The starting design is a 72-residue minibinder directed at the bacterial gliding motility lipoprotein GldH. It has no well-defined seat on the target, so at the outset none of its contacts can be assigned with confidence. All structures and outcomes described here are computed predictions, and none has been tested by experiment.

Target sequence: MLQSCSGAGTQSDFQELPEAGWPLKAPVRFSLSVKDSSSDQSLWIALRHDQDYPFSNIFLITTLGHPNGSVITDTLSYDLAAADGQWLGSGNGIITHQLPFKKGVRFDSAKPYELSIYQAVRSLGSAEGMAILPGVLSVGYVVEKETSKSN

Starting binder: DDELTVRFRGGEIEFRGDSSEELREYIEQFRPSRDARALLRVIERNSEFFRRYEAYIDEEDGEDVLVLRRLD

A model of the two together, with the target as the first chain:
């Protein structure tokens, strides 16, 4: 697993997906150890995709496990392209999105949180979903310290 | 019955034929296309999603239209 520390007050990590795409049965998983337990943090989902990603949106299922054993599951939908087809993310050739997920989080610094992210894009005529979602290059998270006045 | 004709008029998509709303809504999830041949190219690049359909260009009133016909 790749672990990186970036600039002041920001923590992130990413997993590269297979060249063929993001398999339905292969979620990305992270162990989040946030050392600053005294500040509210924002937790974002980071998504990188190429110009060949076919859809204007993406559906995700997440689980976030607290060190105390509790687990929160979310079903999420994000727009990736505008109605005219322009990507909403940043970049040329590779498009990066920082997708809102959780705000005002006080992390417990004693033990890590467990984050799992599944693609949940549906396949036409199939209840099982899309076996491999093409065009997604990497998936990750970003933790950012919030300012003292929350927006 | 399981045939959908797609035409572009003034930058808008027009659907005709007896097709499920599921198919129409699924096509609309794709990143927007500008004409019938462009949409066909998108479908061909994503053929796994349309494996139960035949897709081709036909002509109506001098205009290209995309036809999607269910194979089974």
């Amino acid at each position: 697993m790749l672990q990186s520390c970036s600039g002041a007050g920001t923590q992130s990590d990413f997993q590269e997906l297979p060249e063929a795409g993001w398999p339905l049965k292969a979620p990305v998983r992270f162990s989040l150890s946030v050392k600053d337990s005294s500040s509210d943090q924002s937790l974002w989902i980071a998504l990188r995709h190429d110009q060949d990603y076919p859809f204007s949106n993406i559906f995700l299922i997440t689980t976030l496990g607290h060190p105390n054993g509790s687990v929160i599951t979310d079903t999420l939908s994000y727009d990736l392209a505008a109605a005219d087809g322009q990507w909403l993310g940043s970049g040329n050739g590779i498009i990066t999105h920082q997708l809102p997920f959780k705000k005002g989080v006080r992390f417990d610094s004693a033990k890590p949180y467990e984050l799992s992210i599944y693609q949940a894009v549906r396949s036409l005529g199939s209840a099982e979903g899309m076996a491999i979602l093409p065009g997604v290059l990497s998936v990750g998270y970003v933790v950012e310290k919030e300012t003292s006045k929350s927006n | 019955d399981d045939e959908l004709t797609v035409r572009f008029r003034g930058g808008e998509i027009e659907f005709r034929g007896d097709s499920s709303e599921e198919l129409r809504e699924y096509i609309e999830q794709f990143r927007p296309s500008r004409d019938a041949r462009a949409l066909l190219r998108v479908i061909e690049r994503n053929s796994e999603f349309f494996r139960r359909y035949e897709a081709y260009i036909d002509e109506e009133d001098g205009e290209d239209v995309l036809v999607l016909r269910r194979l089974d």

Each variant is built on the baseline, the best design up to that point, and compared with it. Substitutions are always in the binder.

## Variant 1: E22I

Against the starting baseline, the E22I variant loses on predicted affinity. The substitution replaces an acidic side chain in the binder's first helix with a branched hydrophobic one. Neither design settles on the target, so no contact explains the loss.

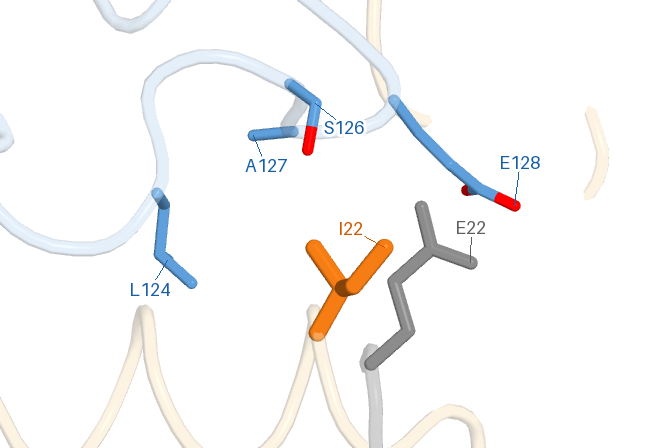
E22I near target Leu124, Ser126, Ala127 and Glu128, with the old binder laid onto the new pose, the old side chain in gray, the new one in orange and target residues in blue. These views use one predicted model apiece and draw its polar contacts as dashes; only those that persist from model to model count as bonds in the text.

## Variant 2: R31M and N46R

When R31M and N46R are applied, binding is expected to weaken. One loop position gives up a positive charge and another acquires one. The binder's placement remains uncertain, and the cost cannot be assigned to either substitution.

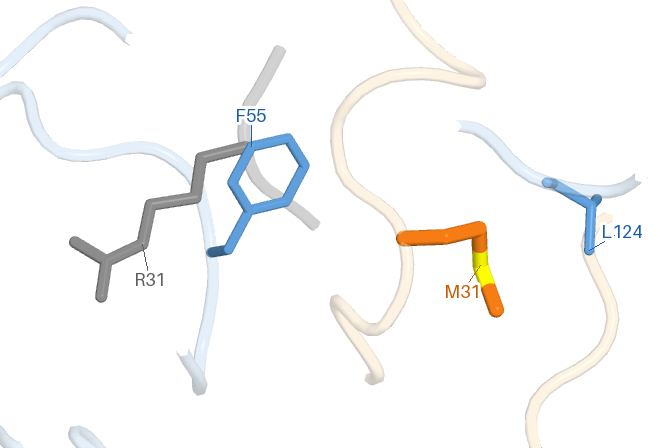
R31M near target Phe55 and Leu124, with the old binder laid onto the new pose.

## Variant 3: E22S and F30V

Predicted binding, given E22S and F30V, stays about level. Both side chains shrink, one in the first helix and one in the loop after it. With the binder still unsettled, this says little about either position, and the starting design remains the baseline.

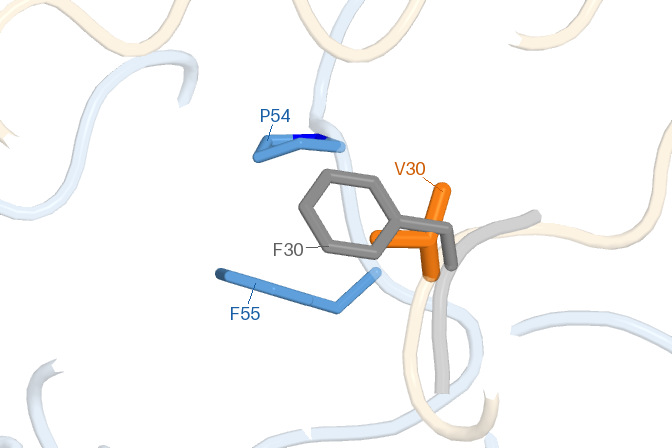
F30V near target Pro54 and Phe55.

## Variant 4: G11K and F49E

Against the baseline, the variant with G11K and F49E wins on predicted affinity. The binder now takes a defined position on a group of target loops. Its Glu49 lies against target Ser123 and forms a hydrogen bond with it, while its Lys11 only grazes target Asp84.

A carboxylate can accept a hydrogen bond from serine as a phenyl ring cannot, which makes Glu49 the likelier contributor, although the pair is not separated. Both substitutions are carried forward.

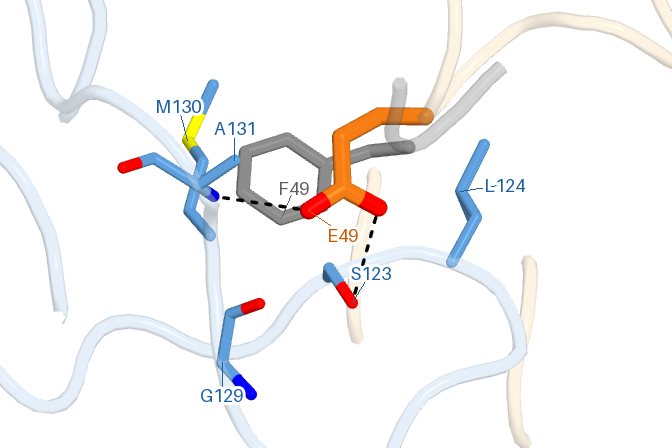
F49E near target Ser123, Leu124 and Met130, with the old binder laid onto the new pose.

## Variant 5: P32I and Y53M

With P32I and Y53M, the modelled grip on the target weakens sharply. In the baseline, the binder's Pro32 rests on target Asp84 and Gly85, and its Tyr53, in the third strand, touches target Leu124. The variant has no reliable placement. Proline restricts a loop's shape and tyrosine offers a broad ring, so losing either could be responsible.

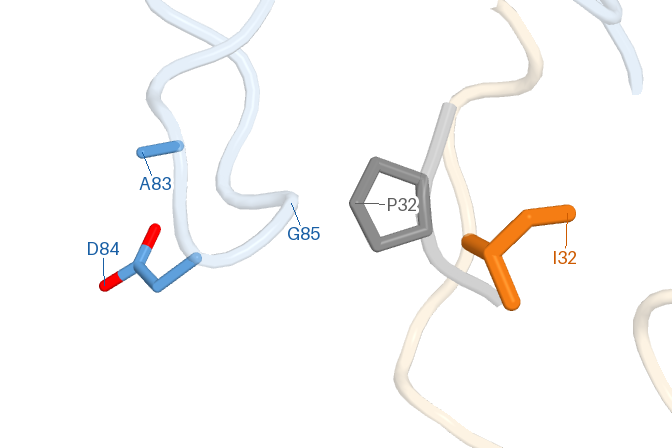
P32I near target Ala83, Asp84 and Gly85.

## Variant 6: R31Y and F50I

Given R31Y and F50I, predicted binding drops steeply. The binder's Arg31 hydrogen-bonds to the backbone of target Gln51 and Gly85, pairs its own backbone with that of Pro54, and lies against Phe55, Ser56, Ala81, Gly85 and Trp87. Its Phe50 meets target Leu124.

After the substitutions, the binder no longer docks convincingly. Tyrosine is unlikely to reproduce arginine's flexible reach and array of hydrogen-bond donors, but the smaller side chain at position 50 may share the blame.

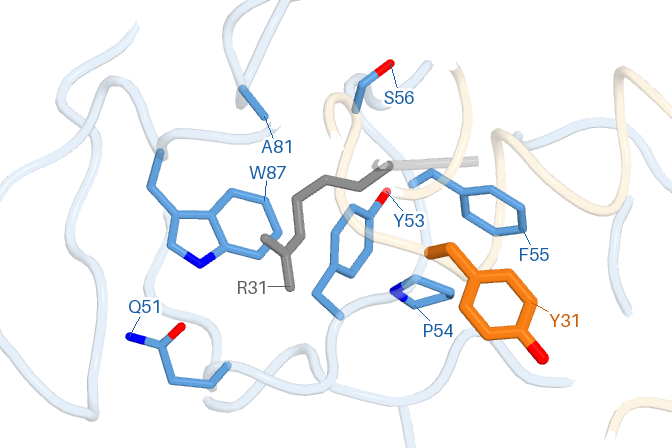
R31Y near target Gln51, Pro54, Phe55 and Trp87, with the variant laid onto the earlier design's pose.

## Variant 7: L23K and R41G

The variant with L23K and R41G loses heavily to the baseline on predicted affinity. The binder's Leu23, in the first helix, touches target Leu124, and its Arg41, in the second, forms a salt bridge with target Asp52. The variant puts a charge at the hydrophobic contact, removes the bridging side chain and introduces a helix-weakening glycine. Any of these could explain why its position becomes uncertain.

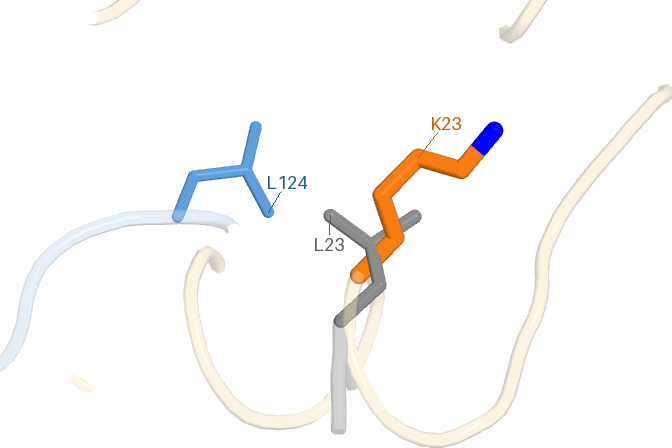
L23K near target Leu124.

## Variant 8: Y26I

When Y26I is applied, binding is expected to weaken greatly. From the binder's first helix, Tyr26 reaches across target Phe55, Arg122, Ser123 and Leu124. With isoleucine, the defined docking disappears. Hydrophobicity alone is evidently not enough here, and a short, branched side chain probably cannot span the surface that tyrosine covers.

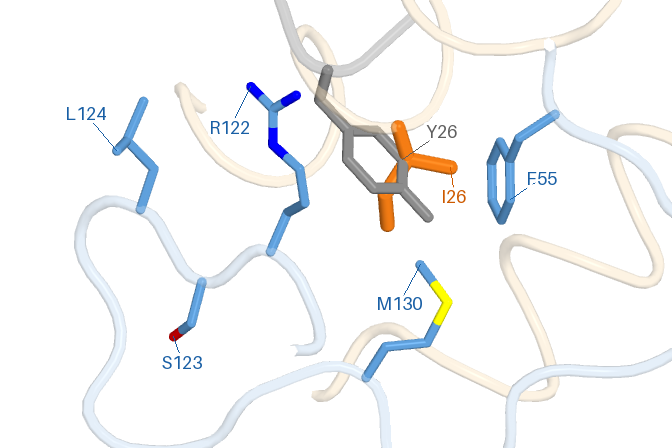
Y26I near target Phe55, Arg122, Ser123 and Leu124.

## Variant 9: N46L

Predicted binding, given N46L, rises substantially. The binder's Asn46, in the loop after the second helix, touches target Met130 and hydrogen-bonds to the backbone of Ile132. Leucine gives up that bond but nestles among target Pro54, Phe55, Met130 and Pro134. These are all nonpolar, so burying a hydrocarbon side chain there is probably more favorable than burying an amide.

The neighboring binder residue, Arg45, also gains a salt bridge with target Asp50, a hydrogen bond to the backbone of Asp52 and contact with Pro134, while Arg31 loses touch with target Ala81. The benefit may therefore extend beyond leucine's own contacts. This variant becomes the baseline.

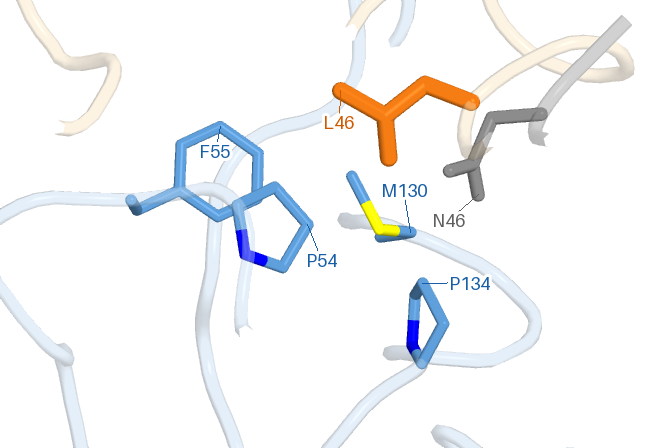
N46L near target Pro54, Phe55, Met130 and Pro134, with the old binder laid onto the new pose.

## Variant 10: Y26E

Against the new baseline, the Y26E variant loses on predicted affinity by a wide margin. The binder's Tyr26 lies over target Phe55, Ser123 and Leu124, whereas with glutamate no dependable arrangement emerges. As with isoleucine, the tyrosine's broad surface is gone, and a charge beside nonpolar target residues probably adds to the cost.

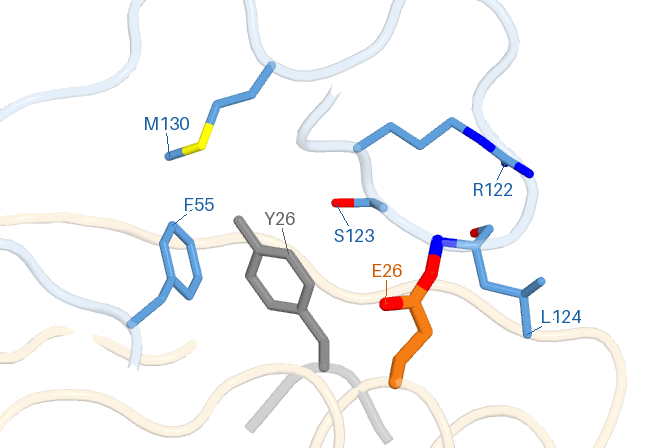
Y26E near target Phe55, Ser123 and Leu124.

## Variant 11: R31A

When R31A is applied, the computed interaction weakens. Alanine keeps the backbone pairing with target Pro54 and still touches Trp87, but the hydrogen bonds to the backbone of Gln51 and Gly85 vanish. The binder's Lys11 comes to rest on target Asp84 without making up the difference.

This variant separates the roles of position 31. Its main chain can hold the target with only a small side chain attached, while arginine's guanidinium group appears to add further anchoring.

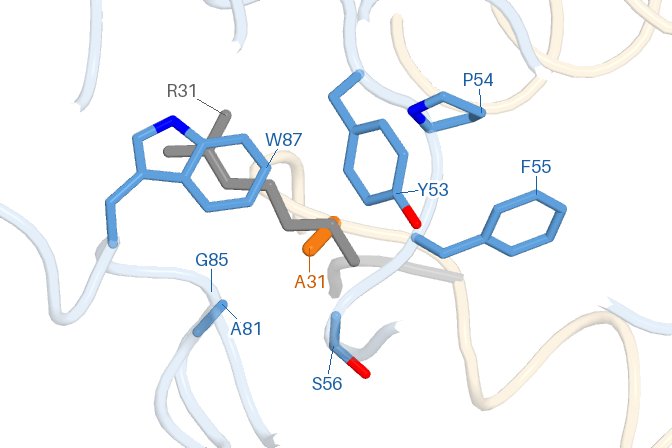
R31A near target Pro54, Gly85 and Trp87.

## Variant 12: Y26F and R31A

With Y26F and R31A together, predicted binding falls a long way. The binder's Phe26 keeps tyrosine's contacts with target Phe55, Ser123 and Leu124 and adds Met130, and Lys11 again meets target Asp84. Ala31, however, now only brushes target Gly85 and loses its backbone pairing with Pro54.

The loss exceeds that of R31A alone, suggesting that the hydroxyl of Tyr26 matters, at least once Arg31 is gone. The contacts at position 26 do not show why.

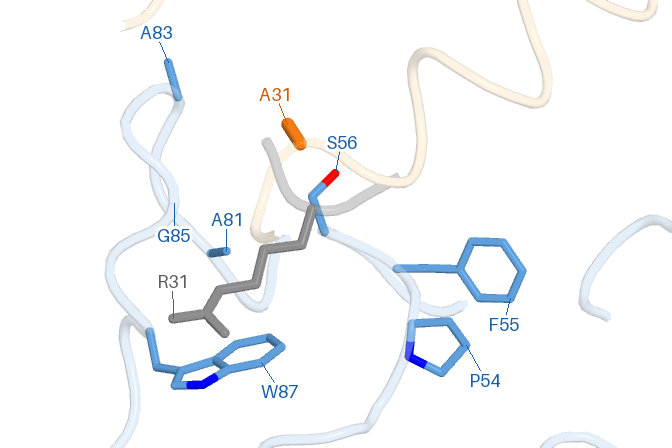
R31A, in the variant that also carries Y26F, near target Pro54, Gly85 and Trp87.

## Variant 13: E22L and R31I

The variant with E22L and R31I falls far behind the baseline in predicted affinity. The binder's Leu22 touches target Leu124, just as Glu22 does. Ile31 makes only glancing contact with target Pro54, Phe55 and Ser56, and all of arginine's hydrogen bonds are lost, including the backbone pairing that R31A alone preserves. Branching close to the main chain may obstruct that pairing, though a cost from E22L cannot be excluded.

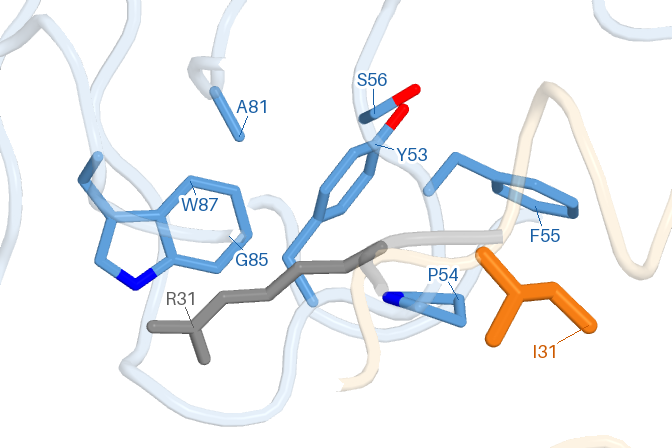
R31I near target Pro54, Phe55 and Ser56.

## Variant 14: Y26E and E49R

When Y26E and E49R are applied, binding should weaken severely, according to the prediction. The binder's Glu26 retains Leu124 on the target but loses Phe55 and Ser123. Arg49 still lies against target Ser123 and Met130, but exchanges glutamate's hydrogen bonds to Ser123 and the Leu124 backbone for a bond to the Arg122 backbone. Elsewhere, the binder's Arg31 gains contact with target Phe55.

Since Y26E alone already causes a large predicted loss, the effect of the charge reversal at position 49 remains unclear.

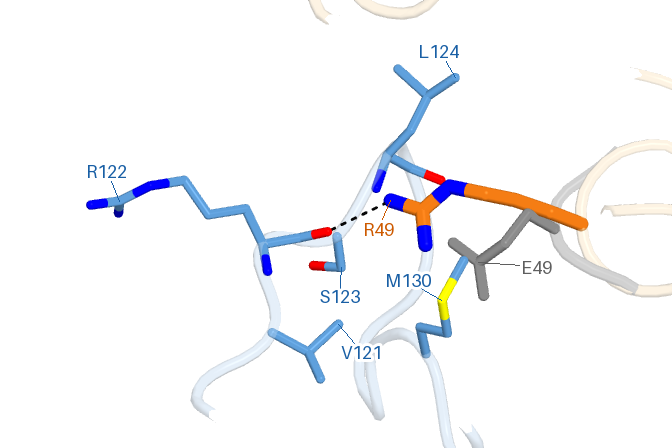
E49R near target Arg122, Ser123, Leu124 and Met130.

## Variant 15: K11G and E49F

Given K11G and E49F, predicted binding drops markedly. These substitutions restore the starting residues while leaving Leu46 in place. Neither lysine nor glycine at binder position 11 holds a lasting contact. Phe49 still touches target Ser123, but loses the hydrogen bonds and the contact with Met130. The binder's Leu46 also parts from Met130, while its Pro32 picks up target Ala83.

The pattern again points to Glu49 as the more important of the pair, and suggests that its polar bonds help to seat Leu46.

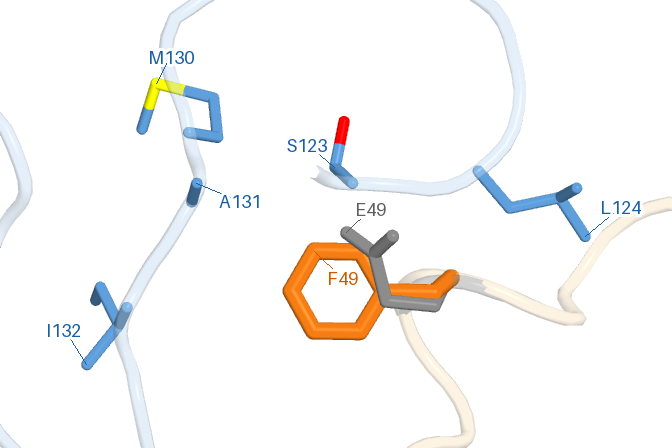
E49F near target Ser123, Leu124 and Met130.

## Variant 16: D1M and R31P

Against the baseline, the variant with D1M and R31P loses badly on predicted affinity. The binder's first residue makes no persistent contact in either form. Pro31 touches only target Ser56, abandoning arginine's hydrogen bonds and its contacts with Gly85 and Trp87. Proline has no backbone NH to donate to the carbonyl of target Pro54, so it removes both the main-chain and side-chain anchors, the likely source of the loss.

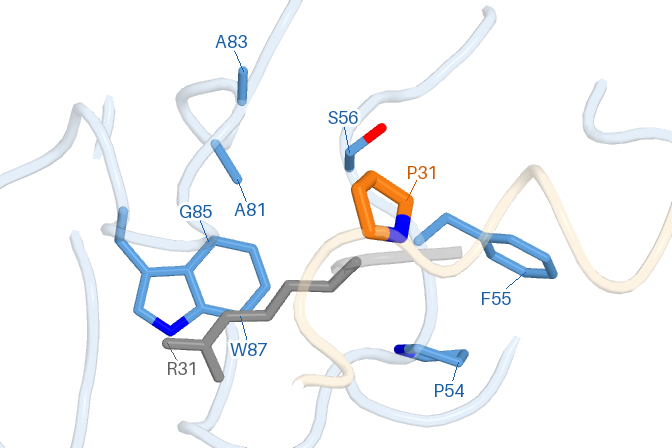
R31P near target Pro54, Ser56, Gly85 and Trp87.

## Variant 17: V42I

When V42I is applied, predicted binding persists essentially unchanged. Valine and isoleucine in the binder's second helix both rest against target Pro54, and the binder's Pro32 gains contact with target Ala83. The site seems to accommodate the extra carbon without rewarding it, so the baseline keeps valine.

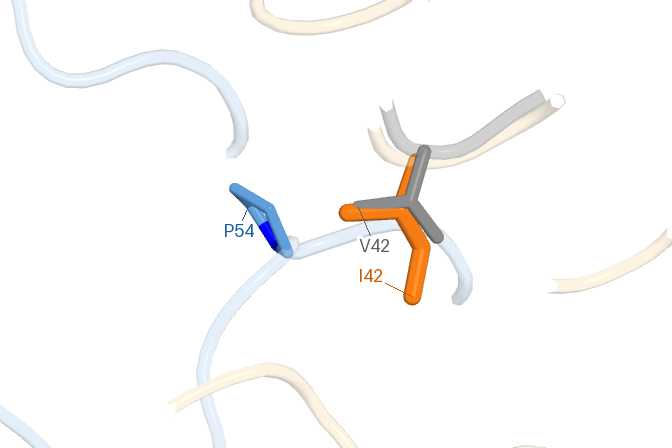
V42I near target Pro54.

## Variant 18: F50L

Predicted binding, given F50L, drops. The binder's Phe50 sits against target Leu124, which leucine scarcely reaches. Both side chains are hydrophobic, so the loss probably reflects the greater length and flat surface of the ring.

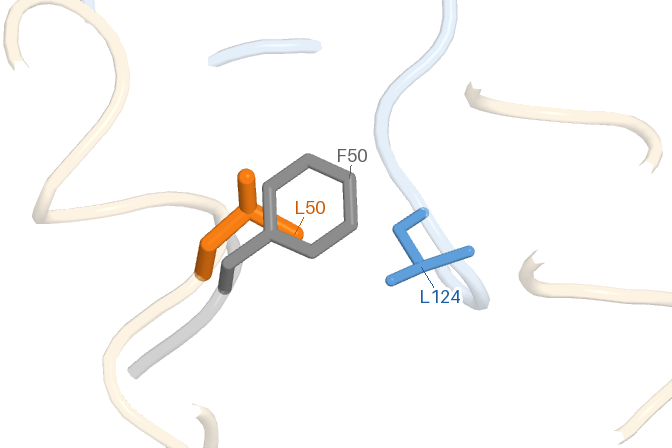
F50L near target Leu124.

## What the target wants

The best design overall is variant 9, which carries G11K, N46L and F49E. Its predicted binding is far stronger than that of the starting design, and its interface is modelled with confidence.

Final binder: DDELTVRFRGKEIEFRGDSSEELREYIEQFRPSRDARALLRVIERLSEEFRRYEAYIDEEDGEDVLVLRRLD

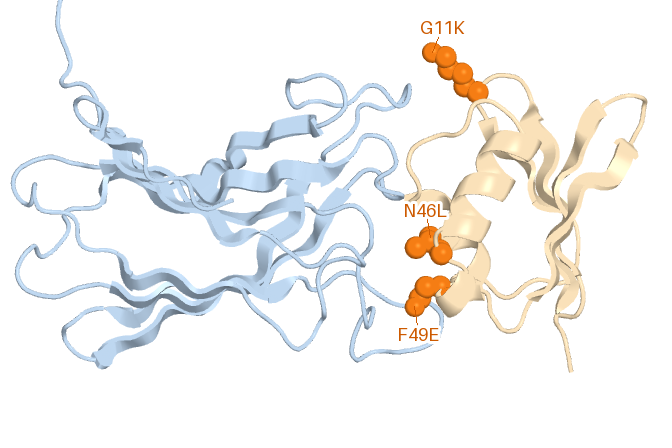
The final complex, with the target in pale blue, the binder in pale orange and the side chains that differ from the start as orange spheres.

The predictions favor a binder that covers the nonpolar residues of the target's loops and secures the edges with polar bonds. Leucine at binder position 46, against target Pro54, Phe55, Met130 and Pro134, gives the clearest gain from a single substitution. Tyrosine is preferred at position 26, across target Phe55, Ser123 and Leu124, and phenylalanine at position 50, against Leu124. Position 42 accepts valine or isoleucine beside target Pro54. The binder's Phe30 on target Phe55, Glu22 on Leu124 and Pro32 on Asp84 and Gly85 complete the covering, though their individual worth is less certain.

Among the polar anchors, the predictions favor arginine at binder position 31, reaching the backbone of target Gln51 and Gly85 while its main chain pairs with Pro54. They also favor glutamate at position 49, bonded to target Ser123 and the Leu124 backbone, although it is only ever introduced together with Lys11. The binder's Arg45 bridges to target Asp50 and its Gln29 bonds through its backbone to target Ser56, but neither is tested by substitution.

The changes to avoid, on these predictions, are replacing the tyrosine at position 26 with a branched or acidic side chain, shortening the side chain at position 50, and giving up the hydrogen bonds at positions 31 and 49, especially the backbone pairing with target Pro54. Added hydrophobicity is favored where it fills a nonpolar site, but appears to be a poor trade for these polar anchors.